# Substitutions in a minibinder against a Big-1 domain-containing protein

The target is a bacterial Big-1 domain-containing protein, possibly just one domain of it.

Target sequence: MIVVYDKRTNELVGVAMEVIDNGTSRQPTLEELYPDRDRSNLGFLHVKDSPKYALHPDRWQAKFDESGTPVGIERRPTPLRLYLATDAIDTDGDDLPELIADGQSKATITVEVKYARGDLFTEELTLNFKTTGGALSARRVTTNTGQATVELTSSLETVSVTVEVSAEGATSSSLGFEFMPRKQ

Starting minibinder: SLLEEWQKKFDELIKKINKNDPDSLDEFFELIRKGKEEMKKNKLSYIIVILLDDEGKLEVKIRDVKKLKKR

Predicted starting complex, target first:
Amino acid sequence: MIVVYDKRTNELVGVAMEVIDNGTSRQPTLEELYPDRDRSNLGFLHVKDSPKYALHPDRWQAKFDESGTPVGIERRPTPLRLYLATDAIDTDGDDLPELIADGQSKATITVEVKYARGDLFTEELTLNFKTTGGALSARRVTTNTGQATVELTSSLETVSVTVEVSAEGATSSSLGFEFMPRKQ
Amino acid sequence: SLLEEWQKKFDELIKKINKNDPDSLDEFFELIRKGKEEMKKNKLSYIIVILLDDEGKLEVKIRDVKKLKKR
């Protein structure tokens, strides 16, 4: 198969699954693959047929040797996205989940690991958590079936806090919370 | 034409794949296999290309090689 990549980013932009010309298999030209766009920033590489490059080009990039010659395909450094959700609710309508600033109120934060196209990444991935306030139940958690959870416990301070999650191969993501005074 | 008929079949199935329908991947590979067999039996000159658009969605293009050479 022929893999096409963007020379500026090395990311895959498409594949040619098969070219038949008068009954004979051959290599396509970039003009035949991309007749209606600028091709000056496109490169291509021959690889052994693999469905994964055709269906998940967003996970892969071209690999180069020291001379700048394309020699293969490798995983992209950050193909994954981290999606955060929480059971804490926004009671005052300002779009931030709230906890009572009593040092004991808790929120569950769930992280889901997906590729850019939205399919779940089910392999084990170590997640690193940071917060600007409160206390996390763990700072490092390994995913199971594309998911992991941690618990945030409020502090005594009335503050806005940010919880950030990072992992190898993923863009970092964050979720904001407000620690609010208890109503009398 | 036969290429246009197959293009329509792929367009319909790729919409399911872009919505992450879990059953659509097996259907897609089977459609590719059937399409190649029929186009080869009819001695067509063709290109099958799978592309990412700017939104990260997949597209399938089936092109007539002979029509491209006129451009």

Every structure and outcome here comes from computational prediction, and none has been measured in an experiment.

## Step 1: L58E

L58E, in the binder's second strand, underperforms the starting design in silico. Leu58 rests against the target's Leu55, Pro57 and Arg117, whereas the glutamate variant cannot be docked with confidence. An acid might seem a good partner for that arginine, but the likely cost of putting a charge against leucine and proline is greater. The starting design remains the incumbent, the best so far.

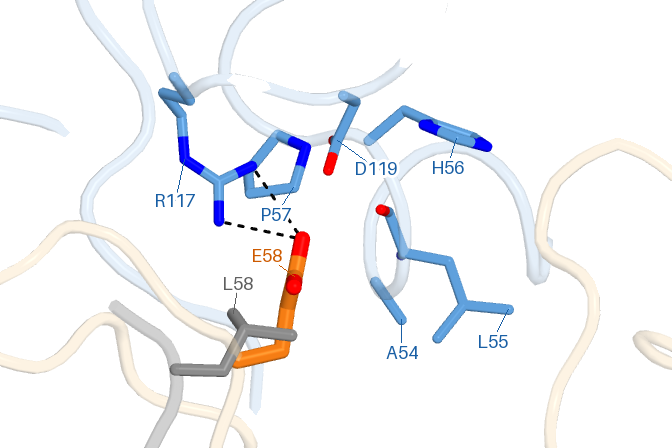
L58E near target Leu55, Pro57 and Arg117, with the old side chain in gray, the new one in orange and target residues in blue. Here and below, any dashes link polar atoms that lie close in one sampled model; the text counts only contacts that most of the models share.

## Step 2: F29L

With F29L in the second helix, the ranking is essentially unchanged. Phe29 touches the target's Pro51 and Leu55, and the smaller leucine reaches only Pro51. The contact with Leu55 appears dispensable from this position. The incumbent stays.

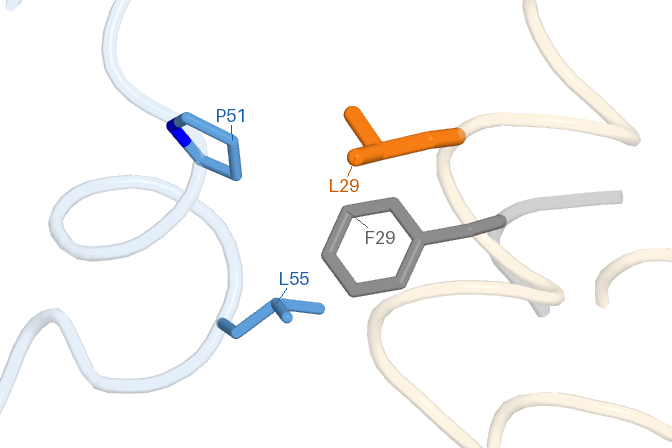
F29L beside target Pro51 and Leu55.

## Step 3: S45R and Y46R

The pair S45R and Y46R ranks lower and is dropped. In the incumbent, loop residue Ser45 hydrogen-bonds to the backbone of target Asn22. Tyr46, in the first strand, lies against target Glu18 and Ile20, hydrogen-bonding to the former and pairing backbones with the latter. With both arginines, no reliable arrangement of the complex emerges. Long, charged side chains may disturb this end of the strand pairing, though either substitution could be responsible.

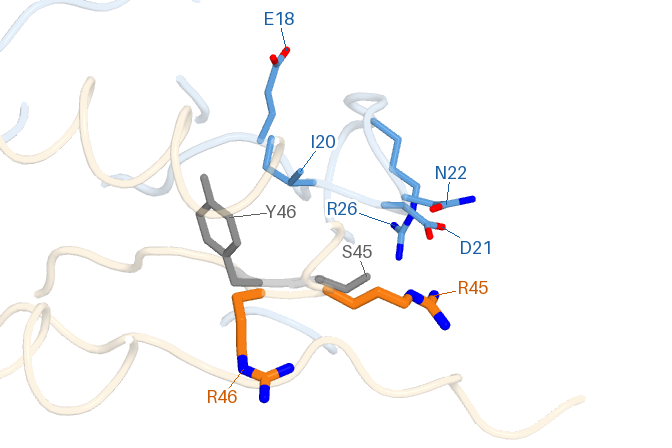
S45R and Y46R near target Glu18, Ile20, Asp21 and Asn22.

## Step 4: V65N

V65N, in the third helix, is predicted to bind worse. Val65 sits against the target's Asp21, and with asparagine the binder's placement becomes uncertain. That contact alone hardly explains the result, although asparagine is a poor helix former and may unsettle this segment. Valine stays.

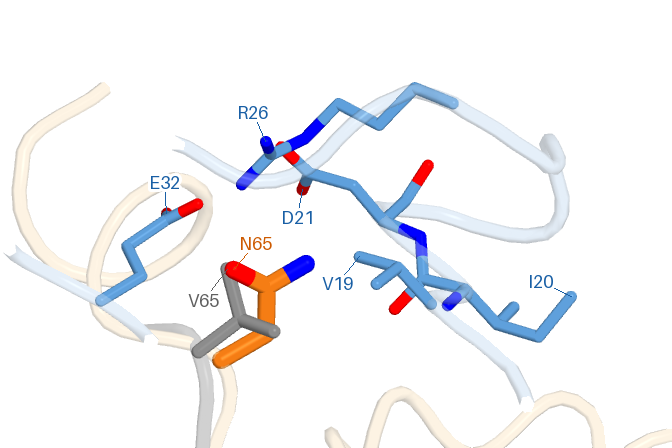
V65N, overlaid on the earlier design's pose, near target Val19, Asp21 and Glu32.

## Step 5: L25D and F29W

The modelled interface improves with L25D and F29W, both in the second helix. Asp25 keeps leucine's contact with target Leu55 and adds a hydrogen bond to His56. Trp29 gives up Leu55 but spreads its larger ring across the target's Met17, Asp49, Ser50 and Pro51. Elsewhere, binder Tyr46 no longer packs against Glu18, nor binder Ile47 against Glu32.

Either the new polar bond or the broader aromatic surface could account for the gain. The pair goes forward as the new incumbent.

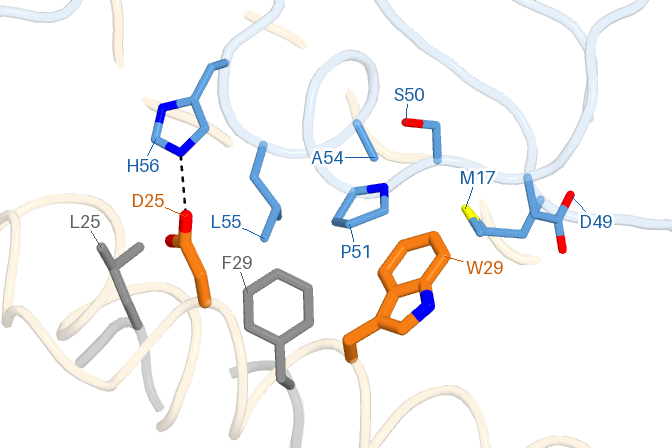
L25D and F29W with target Met17, Asp49, Ser50, Pro51, Leu55 and His56.

## Step 6: L51E

L51E, in the first strand, outperforms the incumbent in silico and is kept. Leucine leans on the target's Tyr34, while glutamate forms a salt bridge with its Arg37. Neighbouring strand residues point to opposite faces, so this position can plausibly carry a charge without disturbing the hydrophobic packing of binder Ile50. The binder's Lys36 also picks up Met17 and its Arg71 picks up Glu31, while its Lys40 loses a salt bridge to Glu18.

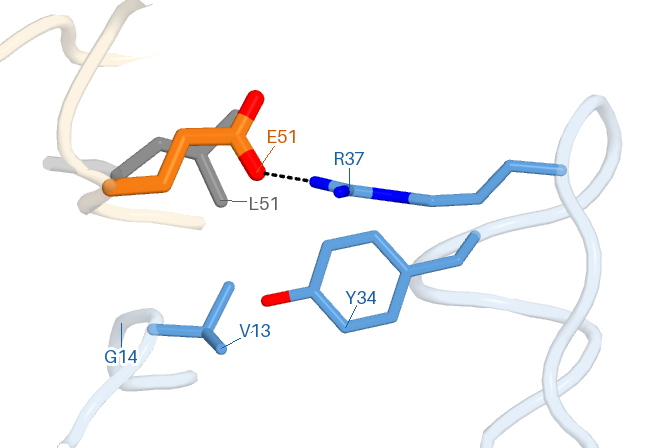
L51E between target Tyr34 and Arg37.

## Step 7: S45V

S45V ranks lower, so serine is retained. The hydroxyl-bearing Ser45 now hydrogen-bonds to target Asp21 and the Asn22 backbone, but valine merely touches Asp21. Binder Trp29 also slips off Asp49 and Ser50. A branched hydrocarbon seems a poor match for this polar stretch of the target.

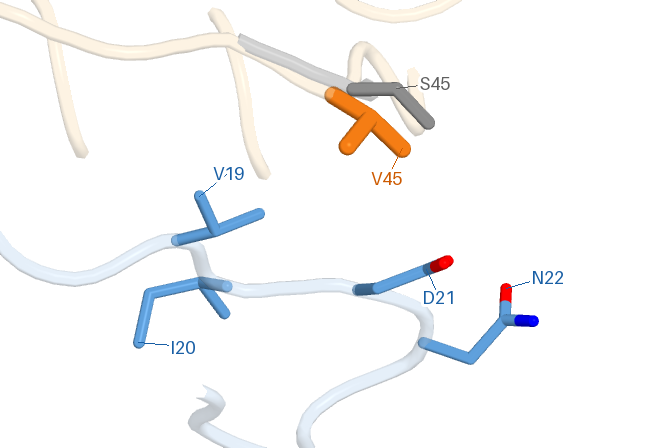
S45V beside target Asp21 and Asn22.

## Step 8: F28L

Predicted binding worsens with F28L in the second helix. Both side chains contact target Leu55, so the direct contacts offer little explanation. Further away, binder Asn18 loses its hydrogen bond to Arg117, while binder Asn20 gains one to the Gly118 backbone. The ring may fill this space or support the binder's core better than leucine does, and Phe28 stays.

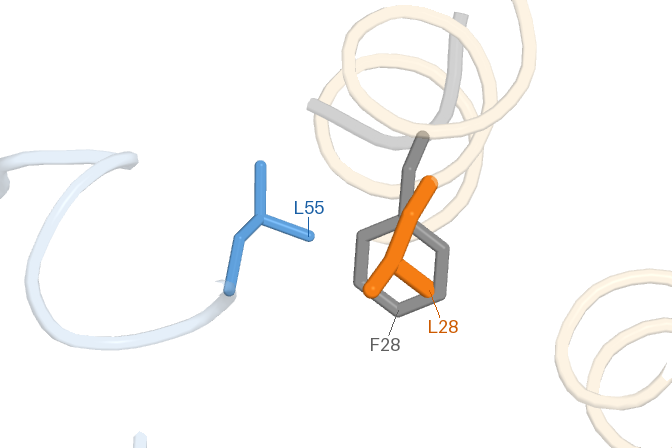
F28L next to target Leu55.

## Step 9: K43G and I48V

Together, K43G and I48V underperform in silico and are discarded. Loop residue Lys43 only grazes the target's Asn22 and Gly23, and glycine makes no lasting contact. In the first strand, Val48 preserves both the backbone bond and the packing that Ile48 has with target Met17. However, binder Trp29 and Lys36 both lose hold of Asp49. A looser loop or a smaller strand side chain might shift the second helix, but this step cannot separate the two.

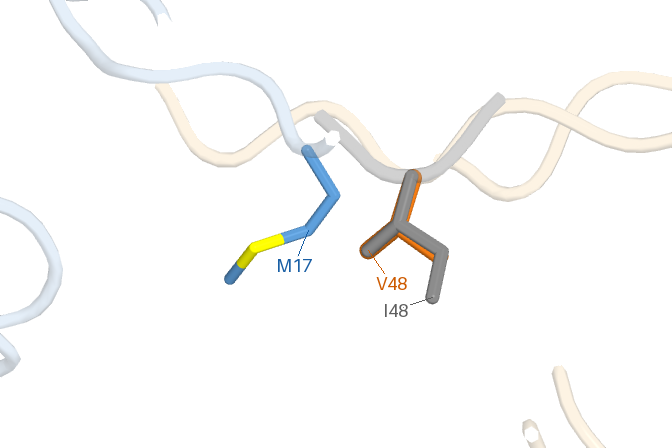
I48V against target Met17.

## Step 10: L44M and S45N

L44M with S45N, both in the loop before the first strand, leaves the ranking about where it was. Met44 retains leucine's backbone bond to target Asn22 but loses the one to Gly23. Asn45 still hydrogen-bonds to the Asn22 backbone and touches Asp21 without bonding to it. Set beside the valine result, this suggests that position 45 suits a compact polar residue. Neither substitution is adopted.

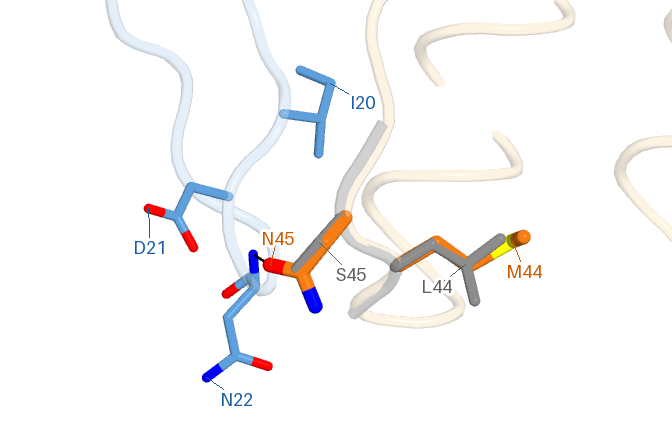
L44M and S45N near target Ile20, Asp21 and Asn22.

## Step 11: K36L

The modelled interface deteriorates with K36L in the second helix. Lys36 lies against target Met17 and forms a salt bridge with Asp49, whereas leucine contacts Ile20 instead. Binder Lys40 regains its salt bridge to Glu18, evidently without making up the difference. Lysine probably suits this spot because it offers both a hydrocarbon stem and a charged tip. The incumbent holds.

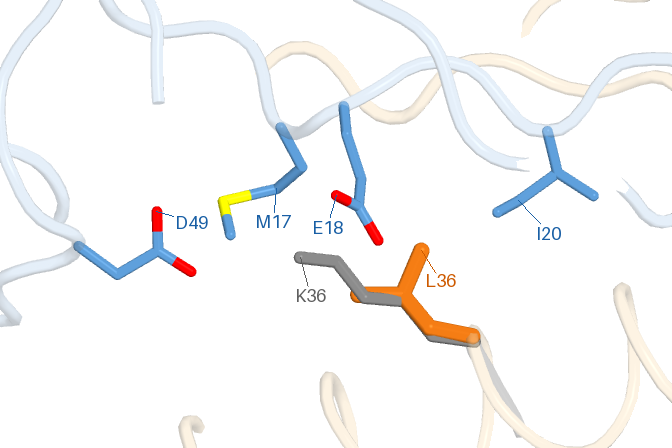
K36L among target Met17, Glu18, Ile20 and Asp49.

## Step 12: I50F

I50F, in the first strand, is predicted to bind better and becomes the incumbent. Ile50 bonds backbone to backbone with target Val15 and packs against Val15 and Ala54. Phenylalanine keeps all of this and extends to Met17 and Leu55, while binder Leu52 gains contact with Asp58. The ring appears to fill a hydrophobic patch between the target's strand and helix more completely. That seems to outweigh small losses, including the bond from binder Asn18 to Arg117.

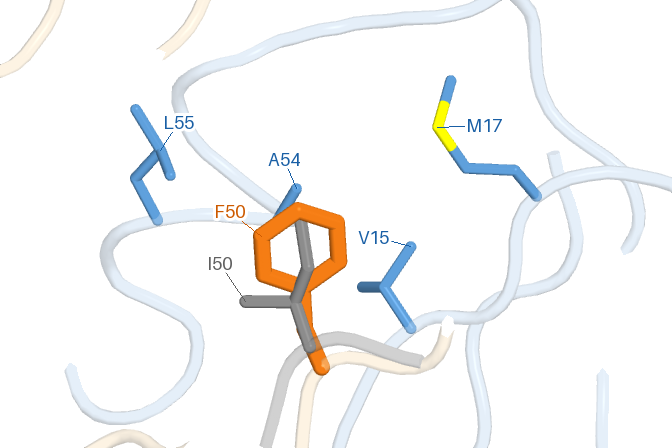
I50F with target Val15, Met17, Ala54 and Leu55.

## Step 13: K40T, Y46F, V49L and L52I

The combination of K40T, Y46F, V49L and L52I ranks higher, and all four are carried forward. In the second helix, Lys40 has no persistent target contact, and threonine only brushes Ile20. The rest lie in the first strand. Phe46 gives up tyrosine's backbone pairing and packing with target Ile20 and just skims Val19. Leu49 settles against target Gly14 and Tyr34, where valine made only glancing contacts. Ile52 stays on target Pro57 and Asp58 but loses the backbone bond to Val13.

The second helix also shifts. Binder Phe28 gains Met17 and Pro51, and binder Asp25 moves from Leu55 and His56 to Pro51. Better hydrophobic packing may compensate for the lost hydrogen bonds, though no single substitution can be credited.

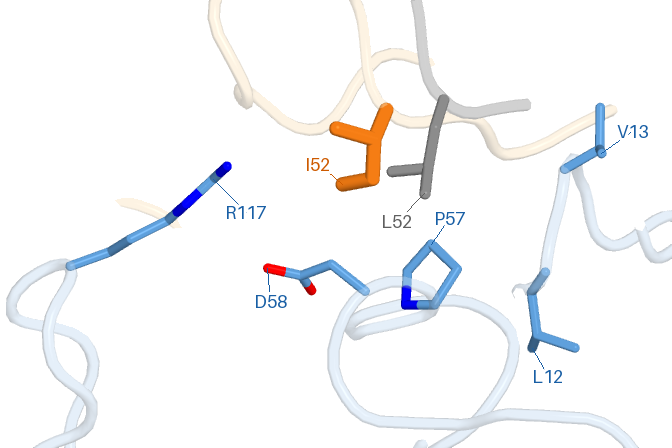
L52I near target Val13, Pro57 and Asp58.

## Step 14: I32S

I32S, in the second helix, underperforms by a wide margin in silico and is rejected. Isoleucine and serine both touch target Met17, but serine offers far less nonpolar surface. Binder Lys36 loses its salt bridge to Asp49, binder Met39 leaves Val19, and binder Asp25 returns to Leu55 and His56. Ile32 may therefore both cover the methionine and keep its own helix seated.

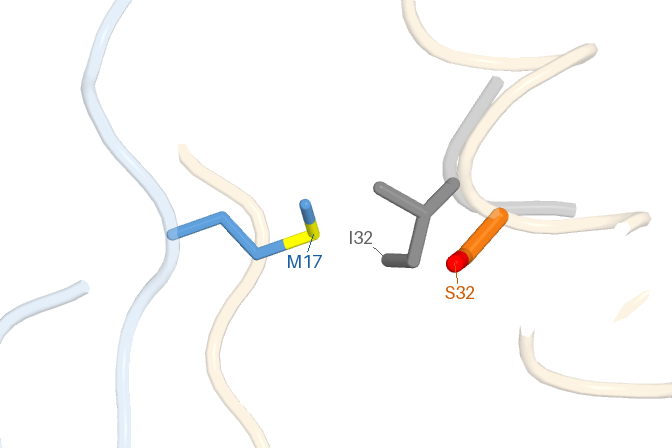
I32S beside target Met17.

## Step 15: L44M

On its own, L44M makes no appreciable difference to predicted binding. Leu44 has no stable contact with the target in this incumbent, and methionine only just reaches Ile20. The loop position appears indifferent between these hydrophobic side chains, and leucine remains.

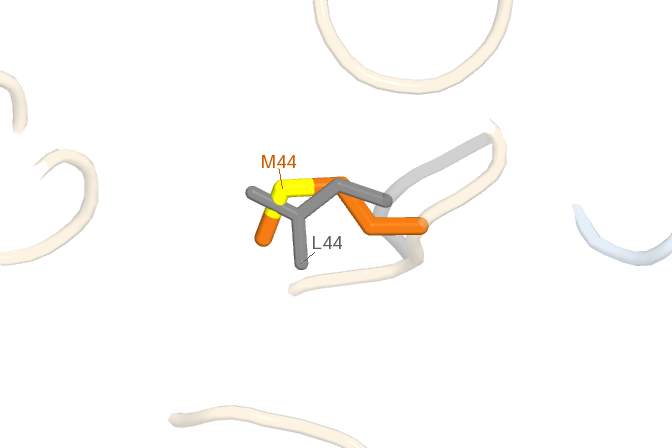
L44M, with no target residue close enough to be drawn.

## Step 16: K36L

Made in the current incumbent, K36L again ranks lower. Lys36 now rests on target Ile20 while still pairing with Asp49, and leucine manages only a faint contact with Met17. Binder Phe28 also loses Met17, and binder Ile17 loses Leu55. The Asp49 salt bridge disappears in both tests of this substitution, which supports the inference that the charge matters. Lysine is kept.

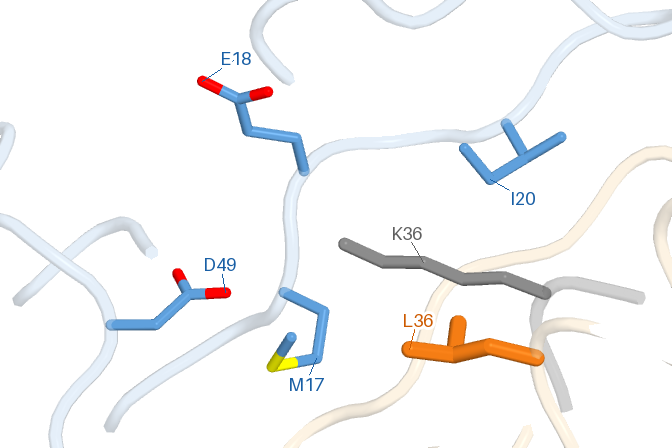
K36L with target Met17, Glu18, Ile20 and Asp49.

## Step 17: R63I

R63I, in the second strand, is predicted to bind worse, leaving the incumbent in place. Arg63 hydrogen-bonds to the backbones of target Glu32 and Leu33. Isoleucine cannot donate such bonds from its side chain and scarcely reaches either residue. Binder Ile17 and Phe28 lose the same contacts as in the previous step. Arginine probably suits this site by capping backbone carbonyls at the end of a short target helix.

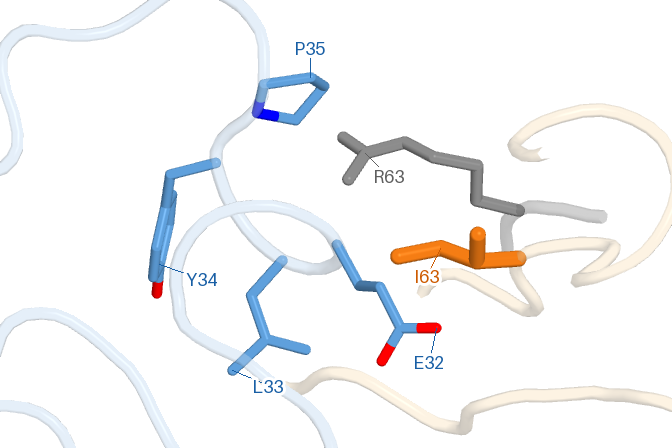
R63I near target Glu32, Leu33, Tyr34 and Pro35.

## The resulting design

The best design overall comes from step 13 and carries L25D, F29W, K40T, Y46F, V49L, I50F, L51E and L52I. It ranks far higher than the starting design, and its interface is predicted with confidence.

Final minibinder: SLLEEWQKKFDELIKKINKNDPDSDDEFWELIRKGKEEMTKNKLSFIILFEIDDEGKLEVKIRDVKKLKKR

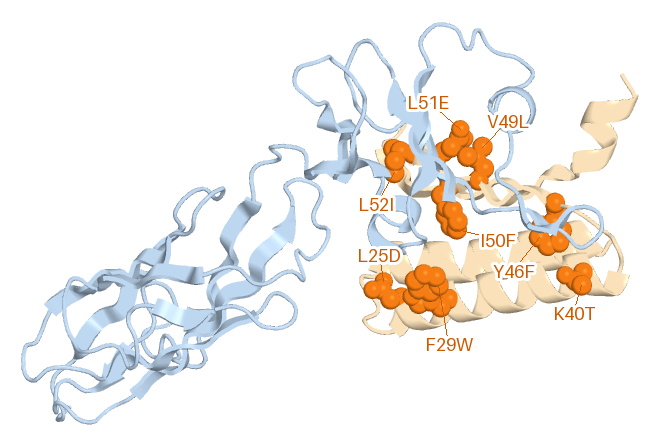
The final complex, with the target in pale blue, the binder in pale orange and side chains that differ from the start as orange spheres.

## What this target wants from a binder

The predictions favor a binder strand that pairs with the target's backbone at Val15 and Met17, through binder positions 50 and 48. Around it, they favor substantial hydrophobic side chains covering target Met17, Pro51, Ala54, Leu55 and Pro57. Phe50 is the clearest single gain in packing, while Phe28, Ile32 and Leu58 each beat the replacement tried. Trp29 and Leu49 add modelled contact, though both arrived with other substitutions.

At the margins, the predictions favor specific polar partners: binder Lys36 for target Asp49, Arg63 for the Glu32 and Leu33 backbone, and a compact hydrogen-bonding residue at 45. Binder position 51 prefers glutamate to leucine, pairing first with target Arg37 and, in the final model, hydrogen-bonding to Tyr34.

The substitutions to avoid, by these predictions, are a small polar residue at 32 above all, then an acid at 58, leucine in place of the ring at 28, asparagine at 65, arginines at 45 and 46 together, and aliphatic replacements for the polar side chains at 36, 45 and 63.